Tuning a minibinder against a DUF1257 protein

The target is a DUF1257 domain-containing protein from the cyanobacterial family Pseudanabaenaceae. The binding site comprises its last strand, the helix before it and nearby loops. An 81-residue minibinder pairs its first strand with that target strand and rests its second helix against the target helix.

Target sequence: MSHFSTLRTKITDAEVLKSSLRDLGITVNTEADVRGYNSQRIRADIVATLEGDYDLGWSRNADGSFDLIADLWGVAKKHNQTELINSINQKYAVNKALTEVKRPGLSNANVKLVLQ

Starting binder sequence: MTLDEILAQPVDLELFILKNGSVEAAFIKQSNPGAQLRIDEEGRPTKRPAAKGKSKAGAFTPEERRLIKALQLDFLQAIQQ

Co-folded model of the target and the binder:
């Protein structure tokens, strides 16, 4: 029985996801295997290699969004998985927002990012 | 009213990036910071603390609110995609 979960995310920008993982000090591999329970492996487009025996993976769907693929019970052995996934998602949103606030037409407005 | 006309007013645009990666957007009139429109990713109003010493002058009109919401949703979709 596989212990891998697949969770839909709102992430669509692979380069920003990879940059965000690197900003957090997380090792990134592309077109690589995600480590799971009992030495199981599953292929993903982007893999965050974590300390311990378990990784996080992302694979793009037909609609352009990414699914998160991981054995989250295994990841939880060495990590707070909720906080880790939240920090990845928050860093992604920050990096996307920094790109979007530079669009033309905003010269008359003060644009600010506020982390909460 | 157009986006350019809204941005010609003295307003701030704030993007609130939550711990889980969700984003909310607010337009804030500089002359009356308590007159703000903060929405979530679905366009629903969310709360924000009123600015200290707020004035009632310069509230956004219904037309302004509609156009600002459209702009905020455009940003939120671009950021969360």
């Amino acid at each position: 029985m596989s212990h891998f979960s697949t969770l839909r995310t709102k992430i669509t920008d692979a380069e920003v996801l990879k940059s965000s993982l690197r900003d957090l000090g997380i090792t990134v591999n592309t077109e690589a295997d995600v480590r799971g329970y009992n030495s199981q492996r599953i292929r993903a487009d982007i893999v965050a290699t974590l300390e311990g025996d378990y990784d996080l993976g992302w694979s793009r769907n037909a609609d352009g969004s990414f699914d998160l693929i991981a054995d989250l019970w295994g990841v939880a052995k060495k990590h707070n998985q909720t906080e880790l996934i939240n920090s990845i998602n928050q860093k992604y949103a920050v990096n996307k927002a920094l790109t979007e606030v530079k669009r033309p037409g905003l010269s008359n407005a003060n644009v600010k990012l506020v982390l909460q | 009213m157009t986006l350019d006309e809204i941005l010609a007013q003295p307003v701030d645009l704030e993007l609130f990036i939550l711990k889980n990666g969700s984003v909310e957007a607010a337009f804030i009139k500089q002359s009356n910071p308590g007159a703000q429109l903060r929405i979530d990713e679905e366009g629903r109003p969310t709360k924000r603390p009123a600015a200290k010493g707020k004035s009632k002058a310069g509230a956004f009109t219904p037309e302004e609110r509609r156009l600002i919401k459209a702009l905020q949703l455009d940003f939120l979709q671009a950021i969360q995609q």

The structures and binding effects here are all model predictions, so experiments might show something different. Each step mutates the best design so far.

Step 1. G21Q replaces a glycine in the binder's second strand that grazes target N89, Q90 and A93. Relative to the starting design, it makes a far poorer predicted binder. The model cannot place the variant confidently. Glycine has no side chain, so there is probably too little room for glutamine beside the target helix. G21 stays.

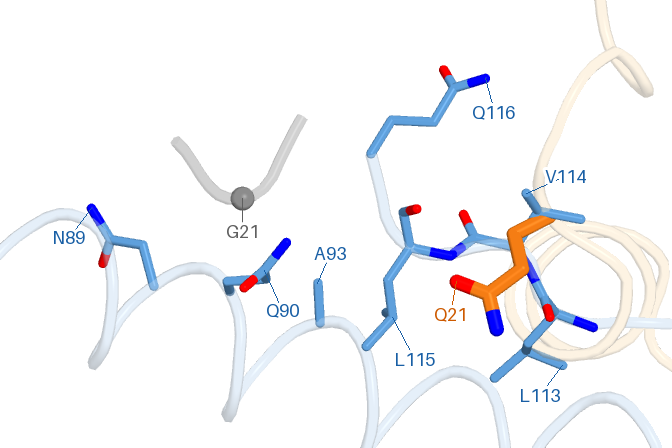
G21Q overlaid on the earlier pose near target N89, Q90 and A93, with the old residue gray, the new one orange and the target's residues blue. Each close-up shows one of several predicted models, with close polar atoms joined by dashes; the text goes by what most predictions agree on, which may be fewer bonds.

Step 2. V11F, N20D and A78Q come together. V11, in the first strand, brushes target N110, loop residue N20 grazes target N86 and N89, and A78 rests on target E100. The verdict is improved predicted binding, and all three carry forward. F11 packs against target N108 and A109 and forms backbone hydrogen bonds with N108 and N110, while D20 and Q78 keep the old contacts. Longer strand pairing is a plausible reason, though no mutation is isolated here.

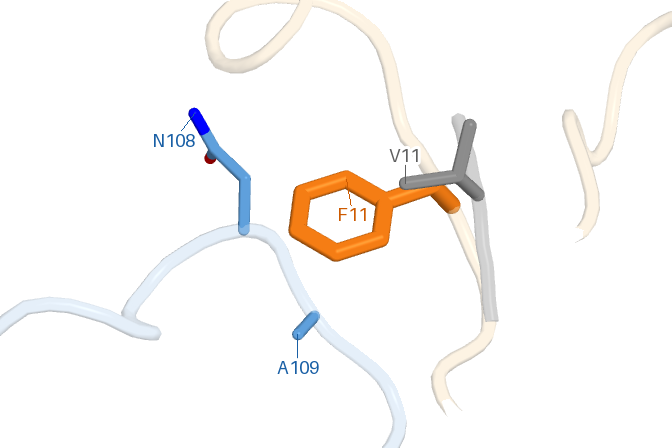
V11F beside target N108 and A109.

Step 3. Next are E14Q, D20E and F75S. E14 lies against target K112, D20 skims target N86 and N89, and F75, in the second helix, covers target E100, V101, R103 and L106. The resulting binder is predicted to be far looser than the best design so far, and is dropped. No reliable pose emerges. Trading a broad ring for a small polar serine may remove important packing, but the other mutations could contribute.

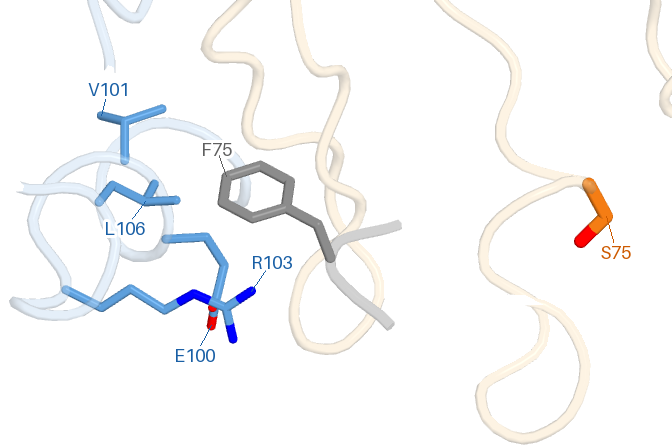
F75S overlaid on the earlier pose, with target E100, V101, R103 and L106.

Step 4. L71F changes a second-helix leucine that has no lasting contact with the target. If tested, it should come out far ahead of the best design so far, according to the model, and it is kept. F71 packs against target L106, while contacts from binder L13 to target V111 and binder R38 to target Q116 disappear. The larger ring seems to cover a hydrophobic spot that leucine cannot reach.

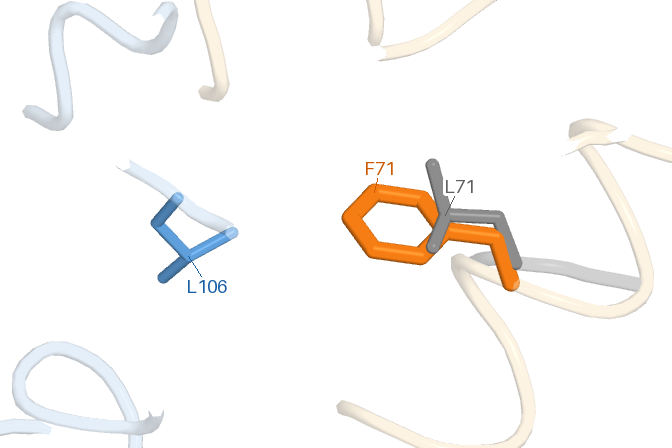
L71F beside target L106.

Step 5. L7N alters a first-helix leucine that makes a backbone hydrogen bond with target N108. In this model, it appears to leave the binder much worse at binding, so L7 stays. N7 contacts target N108 and hydrogen-bonds to the A109 backbone, but binder A8 and F11 lose their bonds to target N108. The nonpolar leucine probably helps seat this end of the binder against the target loop.

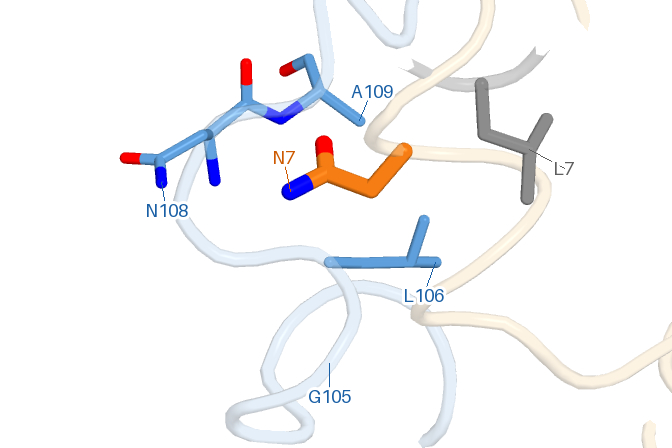
L7N with the old binder overlaid on the new pose, near target G105, L106, N108 and A109.

Step 6. This step combines D12G, F16A and R48L. In the first strand, D12 brushes target N110 and F16 lies across target V114 and Q116; loop residue R48 has no stable target contact. Relative to the best design so far, the trio makes a much poorer predicted binder and is discarded. A16 keeps only Q116, and the backbone bonds from binder L7, A8 and F11 to target N108 vanish. Lost packing and a flexible glycine in the strand may both matter.

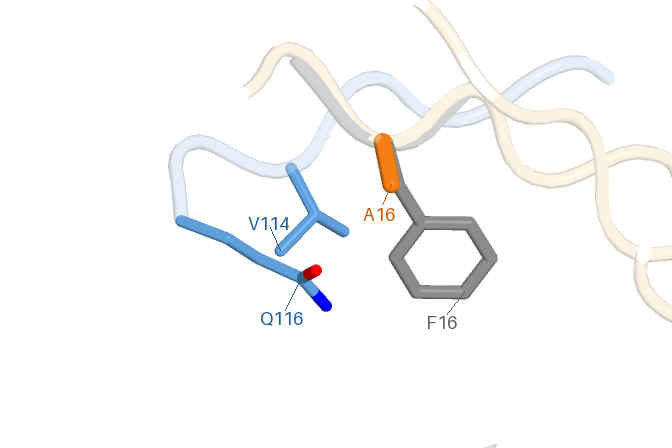
F16A beside target V114 and Q116.

Step 7. A8S adds a hydroxyl to a first-helix residue that makes a backbone hydrogen bond with target N108. The computed verdict is essentially unchanged binding, and A8 stays. Serine keeps the bond, presumably because the extra hydroxyl leaves the backbone undisturbed.

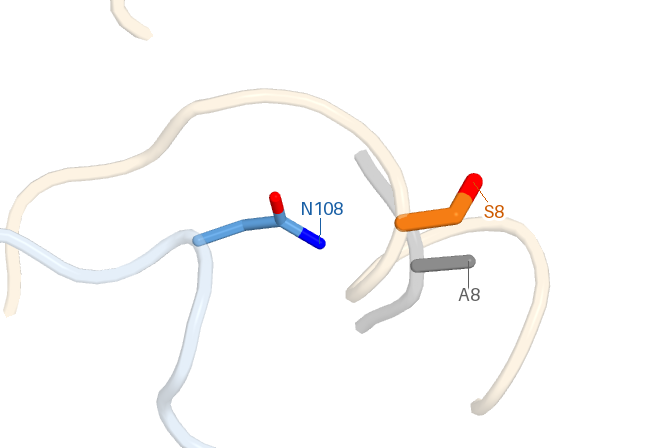
A8S beside target N108.

Step 8. The mutations are L13H and Q81N. L13 pairs with the backbone of target N110 and K112, and terminal Q81 has a backbone bond to target T12. The resulting binder is modelled as looser than the best design so far, and is set aside. Those bonds survive and H13 even reaches target L106, so the contacts do not explain the loss. Partly burying a polar histidine is one possible cost.

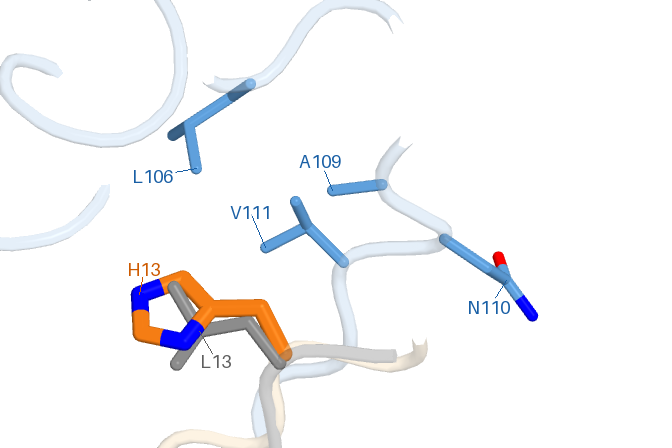
L13H among target L106, A109, N110 and V111.

Step 9. L18K comes with F75L. L18 has a backbone bond to target Q90 and leans on Q116, while F75 spans target E100, V101, R103 and L106. The pair is expected to come out ahead of the best design so far, and both carry forward. K18 keeps only the Q90 bond and L75 only the E100 contact, but binder L7 now meets target G105, and binder F11 and L13 meet target L106. A smaller residue at 75 may let the target loop settle against these neighbors, though the mutations are not separated.

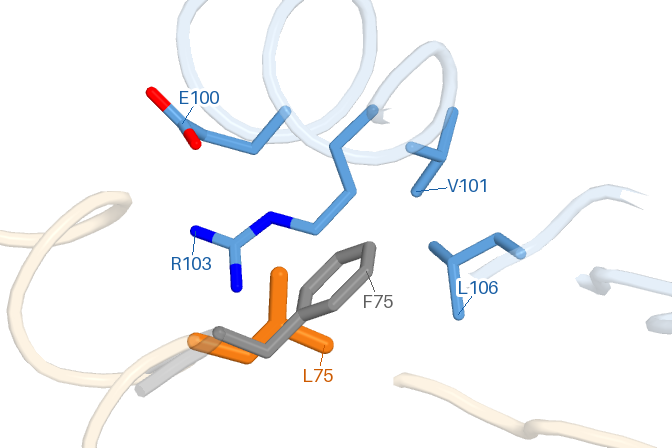
F75L with target E100, V101, R103 and L106.

Step 10. Q78A restores the starting alanine where the second helix rests on target E100. In this model, the binder appears no better or worse, and Q78 stays. Alanine touches E100 too, suggesting that glutamine's extra length adds little.

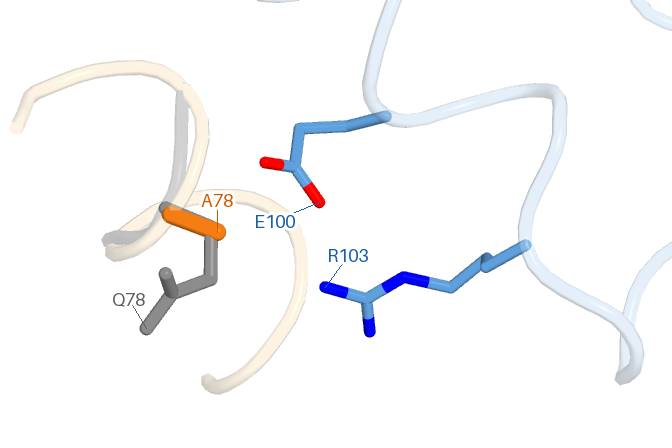
Q78A beside target E100 and R103.

Step 11. A8S, F16R and Q80G are tried together. A8 bonds to target N108, F16 sits on target V114, and Q80 grazes target K10, I11, Y92 and A93. Relative to the best design so far, they make a roughly equivalent predicted binder and are not kept. S8 holds its bond, R16 shifts to target Q116, and binder E14 picks up target V114. Position 16 apparently need not be aromatic.

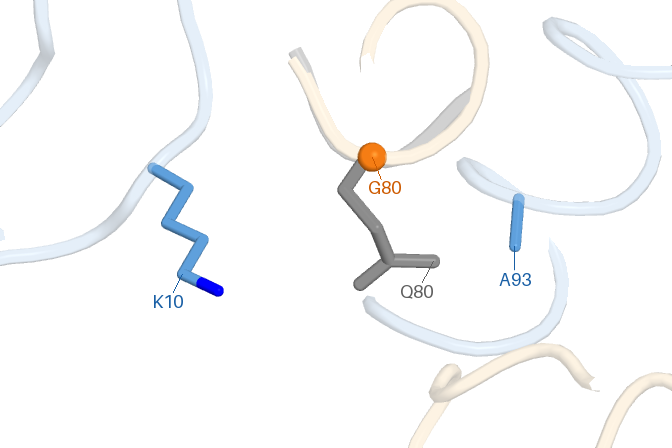
Q80G near target K10 and A93.

Step 12. A8S returns alone, on the design now carrying K18 and L75, where A8 still bonds to target N108. The verdict is practically unchanged predicted binding, so alanine remains. The backbone bond persists, and the hydroxyl again seems to offer nothing extra.

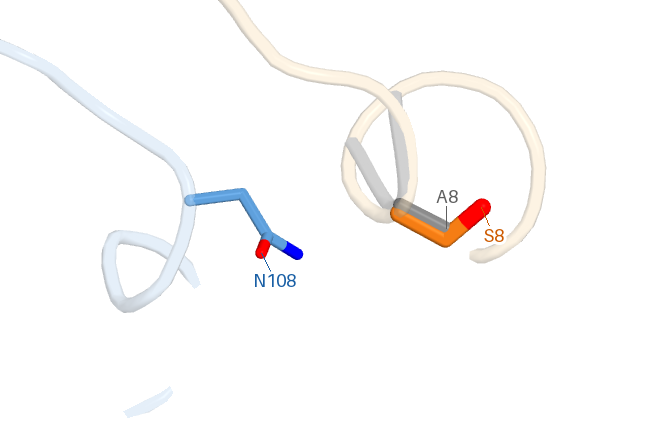
A8S next to target N108.

Step 13. I17K changes a first-strand residue nestled among target A93, V94, L113 and L115, with backbone bonds to Q90, V114 and Q116. The resulting binder is predicted to be far looser than the best design so far, and I17 stays. The model finds no convincing arrangement of the complex. The likely reason is that lysine would bury a charge in a hydrophobic pocket, giving up water without gaining a partner.

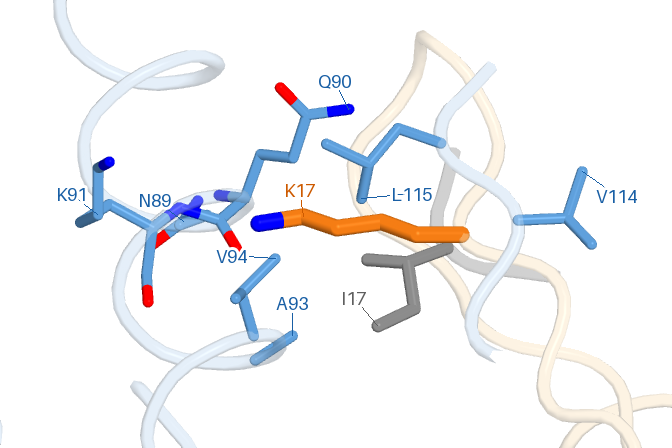
I17K overlaid on the earlier pose, among target Q90, A93, V94, V114 and L115.

Step 14. D12L, K19H and L75E are next. D12 skims target N110, loop residue K19 packs and backbone-pairs with target Q116, and L75 rests on target E100. This set is expected to come out far behind the best design so far, and is dropped. L12 packs against target N110 and H19 adds target N86, but E75 loses steady contact, and binder L7 and A8 lose their bonds to target N108. Repulsion between binder E75 and target E100 is a plausible contributor.

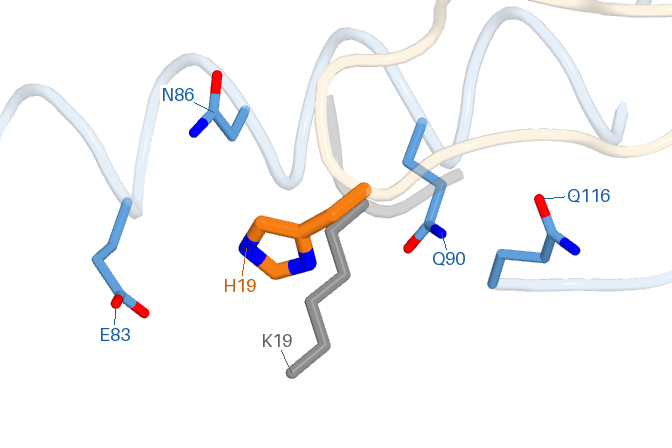
K19H with target E83, N86, Q90 and Q116.

Step 15. This step makes A8N, L13Y and K19I. A8 bonds to target N108, L13 packs against target L106 and V111, and K19 pairs with target Q116. In this model, they appear to leave binding no better or worse, and none is kept. N8 and I19 lose their backbone bonds, while Y13 retains its strand pairing and the L106 contact. Binder F71 gains target R103 and G105, which may offset the losses.

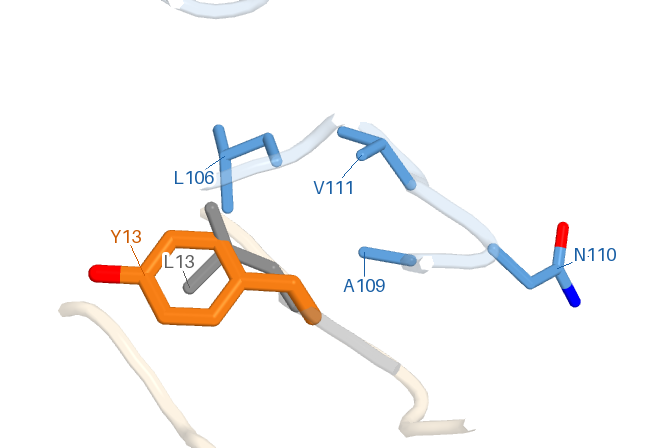
L13Y among target L106, A109, N110 and V111.

Step 16. L15E, F16V and I79M come together. L15 and F16 lie on target L113 and V114 respectively, and I79, in the second helix, fits against target A93, K96, A97 and E100. Relative to the best design so far, they make a far poorer predicted binder and are discarded. E15 still touches target L113, which binder I17 loses. V16 shifts to target Q116, and M79 keeps only target A97 and E100. A charge beside the hydrophobic pocket and thinner helix packing could both be responsible.

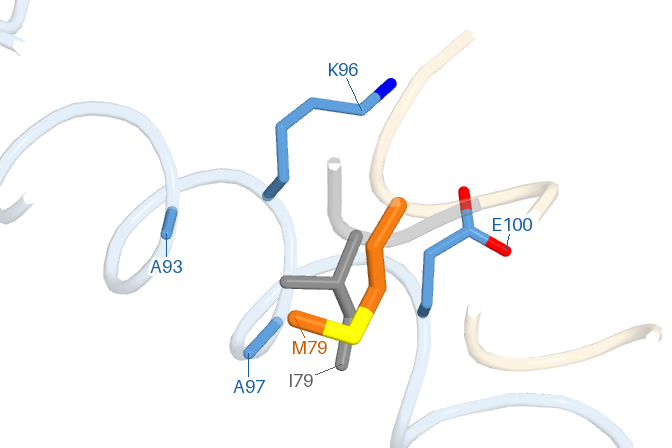
I79M against target A93, K96, A97 and E100.

Step 17. L75I and Q80A alter the second helix, where L75 touches target E100 and Q80 brushes target K10, I11, Y92 and A93. The computed verdict is about the same binding, and neither carries forward. I75 packs against target R103 instead, and A80 remains marginal. Either branched hydrophobic residue seems to suit position 75.

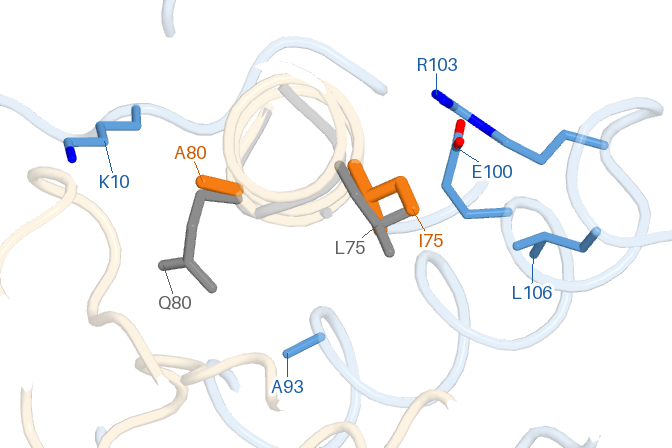
Q80A and L75I with target K10, A93, E100, R103 and L106.

Step 18. The mutations are Q9E, K18L and Q78A. Loop residue Q9 grazes target N108, K18 has a backbone bond to target Q90, and Q78 rests on target E100. The resulting binder is predicted to be about as tight as the best design so far, which stands. Those contacts persist, and L18 regains target Q116. This hints that step 9 owes more to F75L than to L18K.

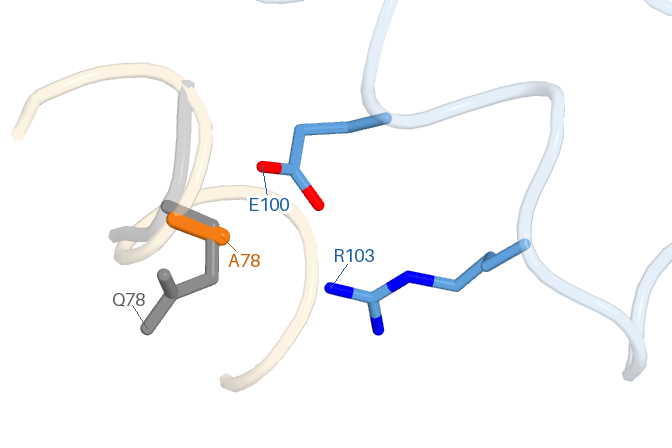
Q78A near target E100 and R103.

The overall best design carries V11F, L18K, N20D, L71F, F75L and A78Q, and is predicted to bind far better than the start, with a confidently modelled interface.

Final binder sequence: MTLDEILAQPFDLELFIKKDGSVEAAFIKQSNPGAQLRIDEEGRPTKRPAAKGKSKAGAFTPEERRLIKAFQLDLLQQIQQ

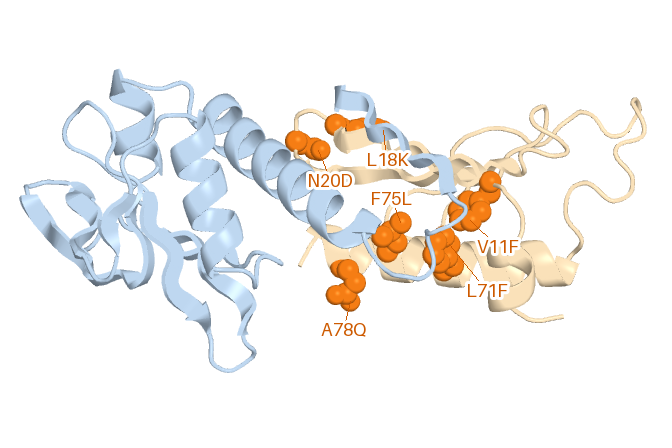
The whole final complex, with the target pale blue, the binder pale orange and side chains that differ from the start as orange spheres.

Against this target, the predictions favor a binder strand that pairs along target N108 to Q116 and presents largely nonpolar side chains at binder positions 11, 13, 15 and 17. Binder I17 fills the pocket between the target's helix and strand, and nearby position 21 appears to need glycine's small size. Around the target loop holding L106, they favor leucine at binder position 7 and phenylalanine at 71. Along the target helix, the favored binder has leucine or isoleucine at 75 and isoleucine at 79, with its D74 forming a salt bridge to target R103.

Binder positions 8, 18, 78 and 80 look tolerant of the substitutions tried. The clearest things to avoid are a charge at 17, bulk at 21 and a small polar residue at 7. On the weaker evidence of combined mutations, the predictions also disfavor glutamate at 15, serine or glutamate at 75, histidine at 13 and short side chains at 16.